Interviewer: The target is an archaeal DUF424 domain-containing protein.

Target sequence: MYLKIHKTGPQEVVALCDEELIGKTLEENKFQLKISERFYKGEELSEDKIINILKSMGNLNIVGDKSVELALKIGIISEEDIIKIKGVPHVQVISF

Starting nanobody, numbered sequentially like the target: QVQLVETGGGLVQAGGSLRLSCATSGFSIRYFILGWYRQAPGKERELVASITPDGSTNYADSVKGRFTISRDNAKNTISLEMNSLKPDDTAVYYCNIRGVFGSGFTNWGQGTQVTVSS

Predicted structure:
């Protein structure tokens, strides 16, 4: 899993992605997800470090079976927020 | 299966009103940027209105004060209230869902025709 932290003005978002998905564009009907290196190719971290970062951050962008399963396991996302594109799960979480 | 379905288009006289609706199925819209775009014959698709997850709105200058975008996360719907319609508003209107923070997620509806007669 790759983890990358983005800063956009005063806000931060964590991108968490399964490694094999990097560089793919998933399309299903009129849905598209570009899994760009710029947004998703971060660092490989230990699972413990990933969990700590995910729990401390309010804005999350998660793609892939392993990444979404981890986020479900630790209770930071809801099933209703999962979208599947060509069988690949994707989730966003926004803190207000 | 994930879908966006637009409704509410049609033919209306100048000065009239229409309400467009976009229903989503297969996922929750609550964390996405929602928008309406339009494309007139021979022109490029342009942003009409957008609304963020926290409710902040943005409008094209040509529609400010006449159009209102709204979202209902509980019903998974996006709406565009169009008032004081002009012939220049004639276009196919598309509902759009985008990921936040410049992520690569996009989704488009099939479009609904709006025709404003003089």

Designer: All structures and binding changes here are computed predictions, unconfirmed by measurement.

Interviewer: The first round is P to N at position 53 in CDR2, where proline rests against target F96. Does binding increase, decrease or hold?

Designer: It is predicted to decrease, and no reliable pose emerges. A polar amide may suit that greasy contact poorly. The starting design stays the reference.

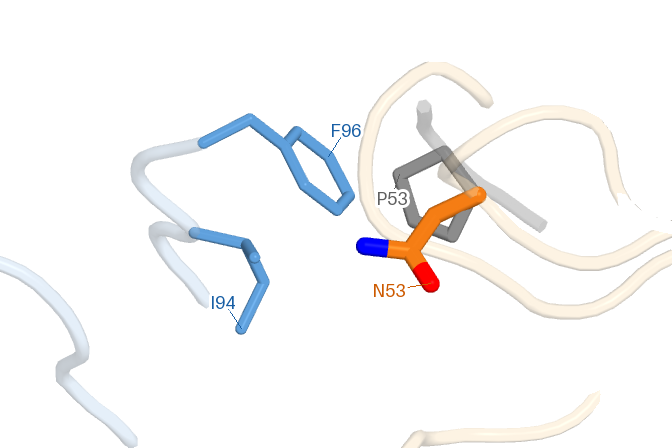
P to N at position 53 near target I94 and F96, with the old side chain gray, the new orange and target residues blue. Only one of the repeated predictions is pictured each time, with dashes for its possible hydrogen bonds; the text goes by what most predictions agree on, which may be fewer bonds.

Interviewer: Rate F to Y at position 27 with G to Q at position 104. In CDR1, F27 touches target F31 and I83; in CDR3, G104 pairs backbones with target K34.

Designer: Beneficial, by prediction, so this becomes the reference. Those contacts persist, Q104 also leans on target K34, and binder S103 trades target F39 for a hydrogen bond to N61. Either substitution could be responsible.

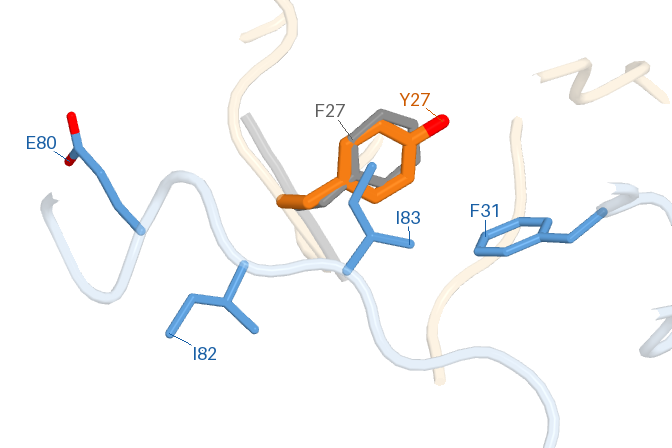
F to Y at position 27, with target F31, E80, I82 and I83.

Interviewer: How does F to Y at position 32 alter the interaction? That CDR1 ring touches target I83.

Designer: The modelled interaction is enhanced, and we carry it forward. Tyrosine keeps target I83 and reaches Q92, plausibly because a hydroxyl-tipped ring suits both nonpolar and polar neighbours.

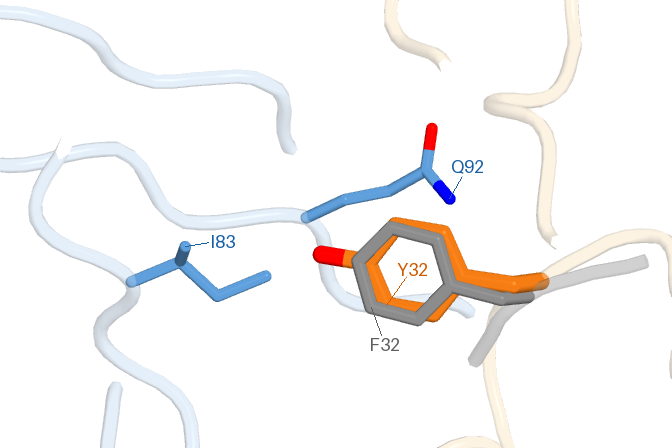
F to Y at position 32, with target I83 and Q92.

Interviewer: What happens with G to D at position 99 and F to M at position 101? In CDR3, G99 grazes target Q92, while F101 covers T8, Q11, V13, N59 and I94.

Designer: Predicted binding gets much weaker. Methionine gains target F39 but loses Q11, N59 and I94, and aspartate hardly engages. Both the lost ring and the added charge are suspects.

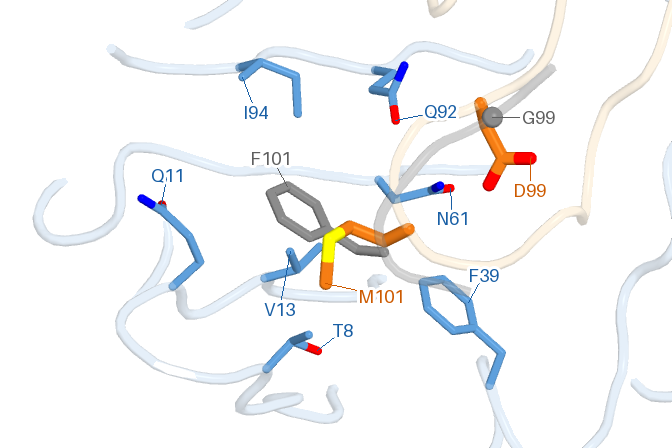
G to D at position 99 and F to M at position 101, with target V13, F39, Q92 and I94.

Interviewer: Classify F to L at position 105. This CDR3 ring sits against target F31, I83, I85 and H90.

Designer: Essentially unchanged in the prediction, so the reference stands. Leucine exchanges the target's two isoleucines for L33, apparently an even hydrophobic trade.

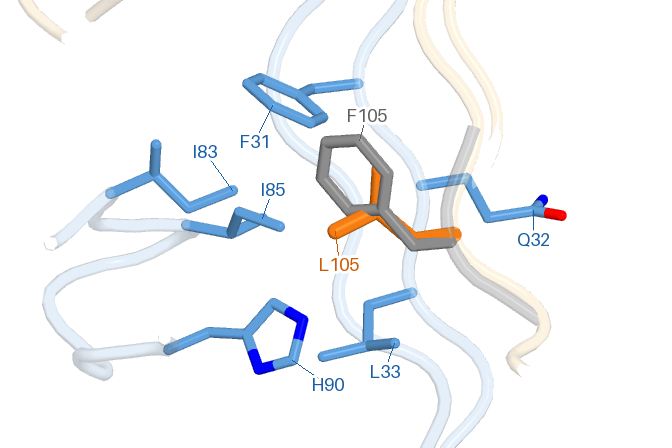
F to L at position 105, with target F31, L33, I83, I85 and H90.

Interviewer: Rate F to L at position 105 again, adding T to Q at position 106, whose backbone bonds to that of target Q32.

Designer: Harmful, the prediction suggests. Leucine sits as it did alone, and the backbone bond survives. That implicates glutamine in this pairing, though the contacts don't show why.

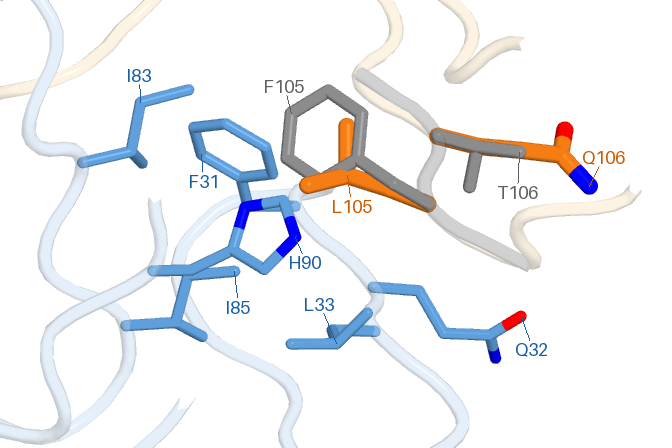
F to L at position 105 and T to Q at position 106, with target F31, Q32, L33 and H90.

Interviewer: What about Y to F at position 27, Y to R at position 31 and F to Y at position 105? Y27 and F105 share target F31 and I83. In CDR1, Y31 spans target D81, Q92, V93, I94 and F96, with a backbone bond to Q92.

Designer: The computed interaction is greatly diminished. Arginine forms a salt bridge with target D81 but abandons the rest. F27 loses target F31, and Y105 swaps I85 for a hydrogen bond to H90. I suspect the lost packing at 31, but it isn't isolated.

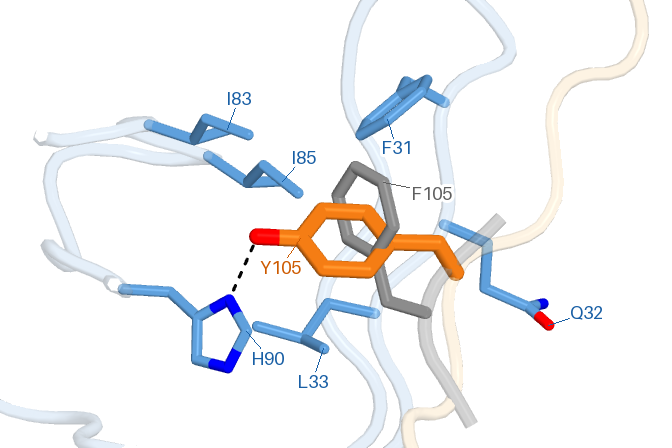
F to Y at position 105, with target F31, I83, I85 and H90.

Interviewer: What happens if those same Y31 and F105 anchors take Y to D at position 31 and F to I at position 105?

Designer: Predicted binding gets far weaker, with no trustworthy pose. Two rings vanish together, and aspartate might be repelled by target D81.

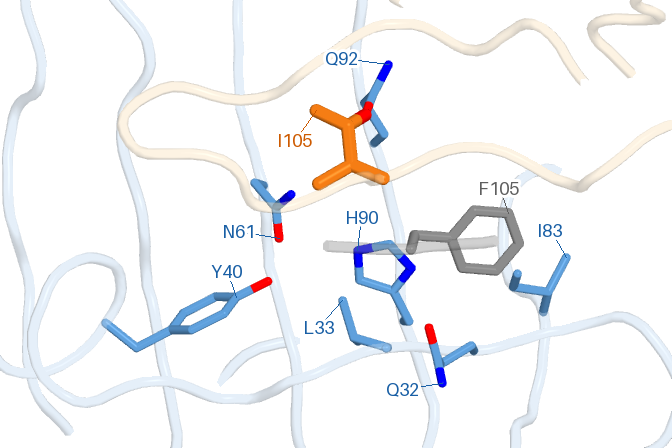
F to I at position 105, with target L33, Y40, I83 and H90.

Interviewer: Classify R to N at position 30 with Y to R at position 31. Next to Y31's broad contact, binder R30 only brushes target F96.

Designer: Sharply decreased, by prediction, and the pose is again uncertain. Since R30 touches so little, replacing the ring with a charge seems the likelier cause.

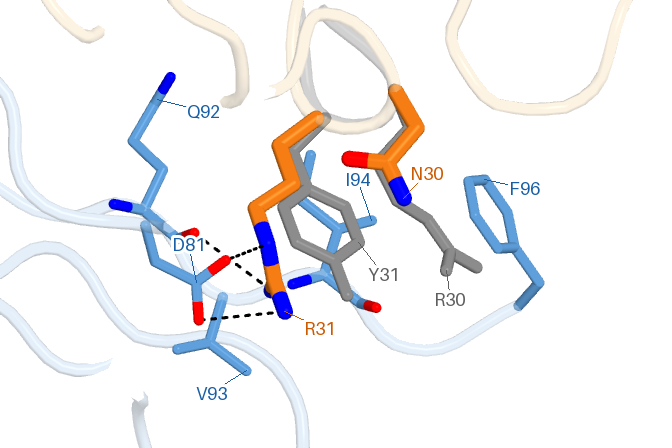
R to N at position 30 and Y to R at position 31, with target D81, Q92, I94 and F96.

Interviewer: Rate G to Y at position 26 with Y to H at position 31. In CDR1, G26 skims target E80 and I82, while Y31 lies along the Q92 strand.

Designer: Beneficial in the model, making a new reference. Y26 meets target F31. H31 gives up target D81 and F96 but holds Q92, V93 and I94, adding a hydrogen bond to I94's backbone. A polar ring may suit this strand, though credit can't be divided.

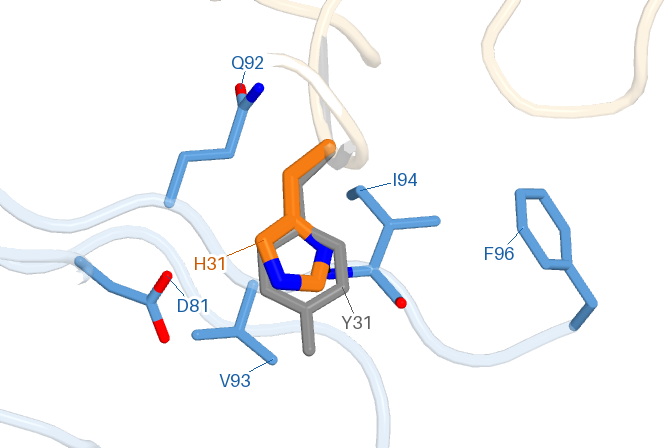
Y to H at position 31, with target D81, Q92, V93, I94 and F96.

Interviewer: How do F to W at position 105 and N to W at position 107 alter things? F105 fills its hydrophobic patch; N107, also in CDR3, touches target F31 and hydrogen-bonds to K30's backbone.

Designer: The predicted interaction is much diminished. W105 trades target I85 for L33 and bonds to H90, while W107 touches K30 without the hydrogen bond. That loss, or the bulk, may be responsible.

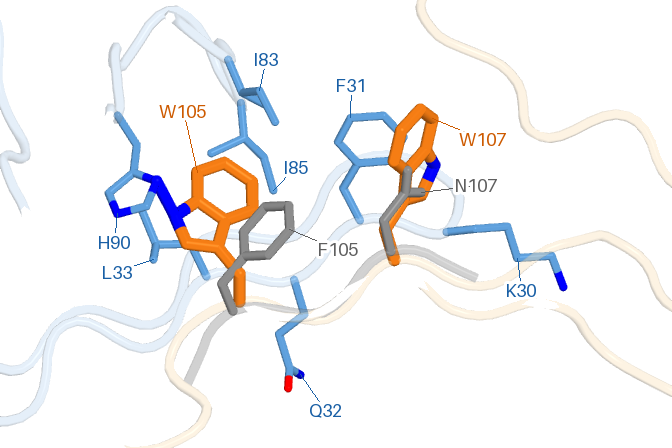
F to W at position 105 and N to W at position 107, with target K30, F31, L33 and H90.

Interviewer: What happens with P to F at position 53, F to T at position 101 and N to M at position 107? The old residues contact, respectively, target F96, the V13 and I94 patch, and K30 and F31.

Designer: Modelled binding gets weaker. F53 shifts to target I94, T101 leaves its patch and just grazes F39, and M107 loses the K30 bond. Any of these could contribute.

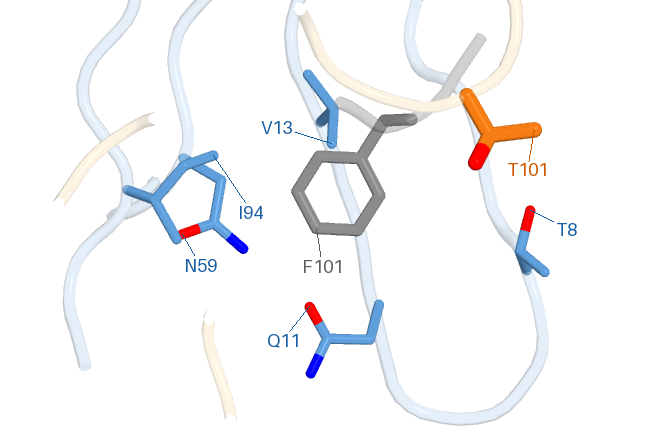
F to T at position 101, with target T8, Q11, V13, N59 and I94.

Interviewer: Classify V to A at position 100 with F to Y at position 101. V100 touches target Q92 and I94, its backbone bonding to Q92; F101 covers Q11, V13, N59 and I94.

Designer: Predicted to be about unchanged, so neither is kept. Alanine retains the bond and target I94, and tyrosine keeps the patch, adding T8. Preserving the backbone bond and the ring may suffice.

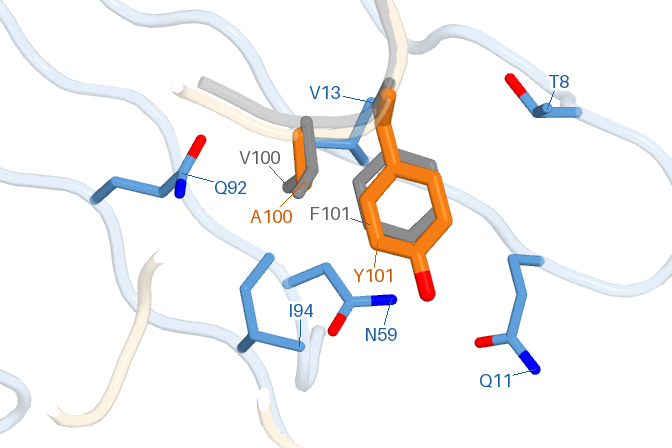
V to A at position 100 and F to Y at position 101, with target V13, N59, Q92 and I94.

Interviewer: Rate F to Y at position 105 alone. The phenylalanine still contacts target F31, I83, I85 and H90.

Designer: Harmful, as computed. Tyrosine trades target H90 for L33, binder Y27 loses target F31, and binder N107 loses its K30 bond. The hydroxyl probably fits this greasy site poorly, unsettling its neighbours.

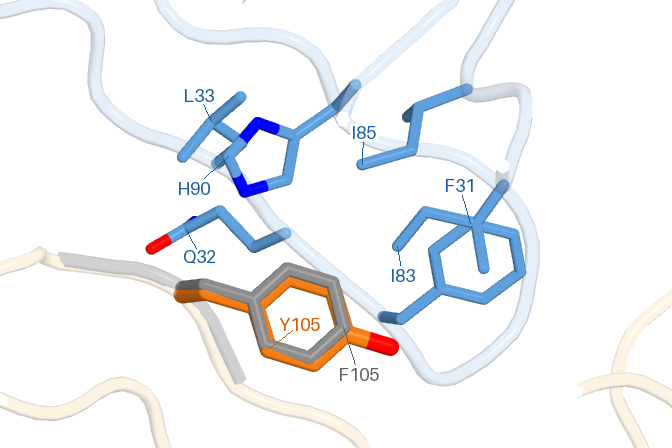
F to Y at position 105, with target F31, L33, I83, I85 and H90.

Interviewer: How about L to N at position 34, P to A at position 53 and T to Q at position 106? In CDR1, L34 has no lasting target contact; P53 touches target F96, and T106 pairs backbones with Q32.

Designer: The predicted interaction is enhanced, and all three enter the reference. N34 stays clear, Q106 keeps the pairing, and A53 touches target I94 and F96. Binder Y26 also bonds to target K84's backbone. A small nonpolar residue may suit 53, but no substitution is isolated.

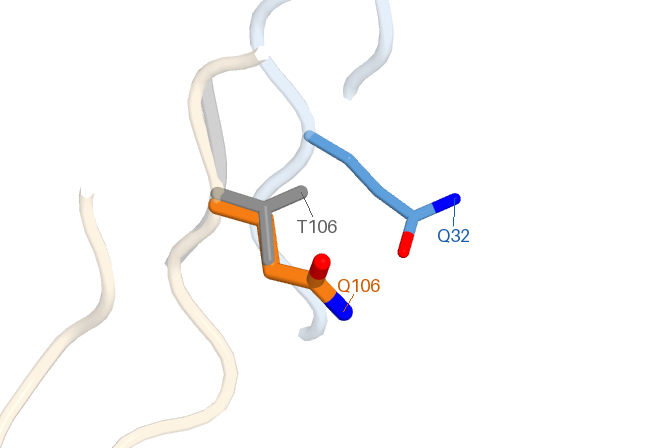
T to Q at position 106, with target Q32.

Interviewer: What happens with Q to L at position 106 and N to F at position 107? They hydrogen-bond to the backbones of target Q32 and K30, respectively.

Designer: Predicted binding gets far weaker. L106 keeps its bond, but F107 merely rests on target K30 and F31, and binder Y26 loses its contacts. Every design replacing N107 drops that bond and fares worse, suggesting it matters, though other substitutions always come along.

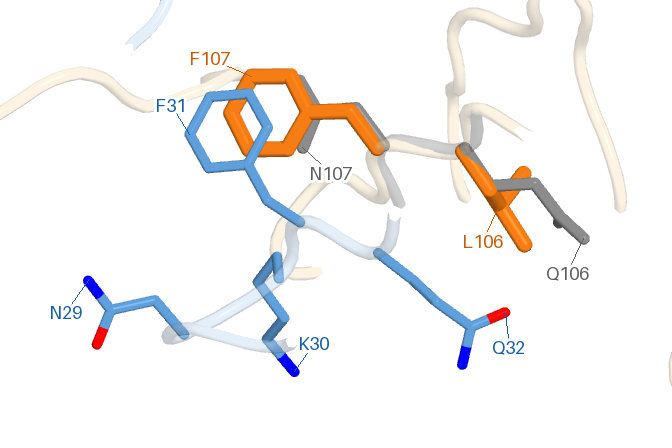
Q to L at position 106 and N to F at position 107, with target K30, F31 and Q32.

Interviewer: Which design is best overall?

Designer: The reference carrying Y26, Y27, H31, Y32, N34, A53, Q104 and Q106. It is predicted to bind far better than the start, with a confidently modelled interface.

Its sequence: QVQLVETGGGLVQAGGSLRLSCATSYYSIRHYINGWYRQAPGKERELVASITADGSTNYADSVKGRFTISRDNAKNTISLEMNSLKPDDTAVYYCNIRGVFGSQFQNWGQGTQVTVSS

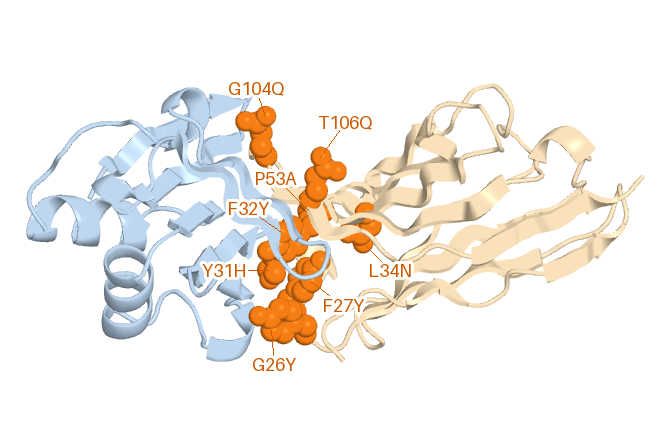
The final complex, with target pale blue, binder pale orange and side chains differing from the start as orange spheres.

Interviewer: What does this target want from a binder?

Designer: The predictions favor backbone pairing from binder positions 104, 106 and 108 to target K34, Q32 and K30, supported by asparagine at 107. Around target F31 and I83, they favor tyrosines at 26 and 27, with phenylalanine or leucine at 105. Along target Q92 to I94, they favor histidine or tyrosine at 31, tyrosine at 32, a backbone bond from 100 and an aromatic ring at 101. Position 53 seems best small and nonpolar.

They disfavor asparagine at 53 and tyrosine at 105. On evidence from combined substitutions only, they also argue against charge at 31, losing the ring at 101 and large hydrophobic residues at 107.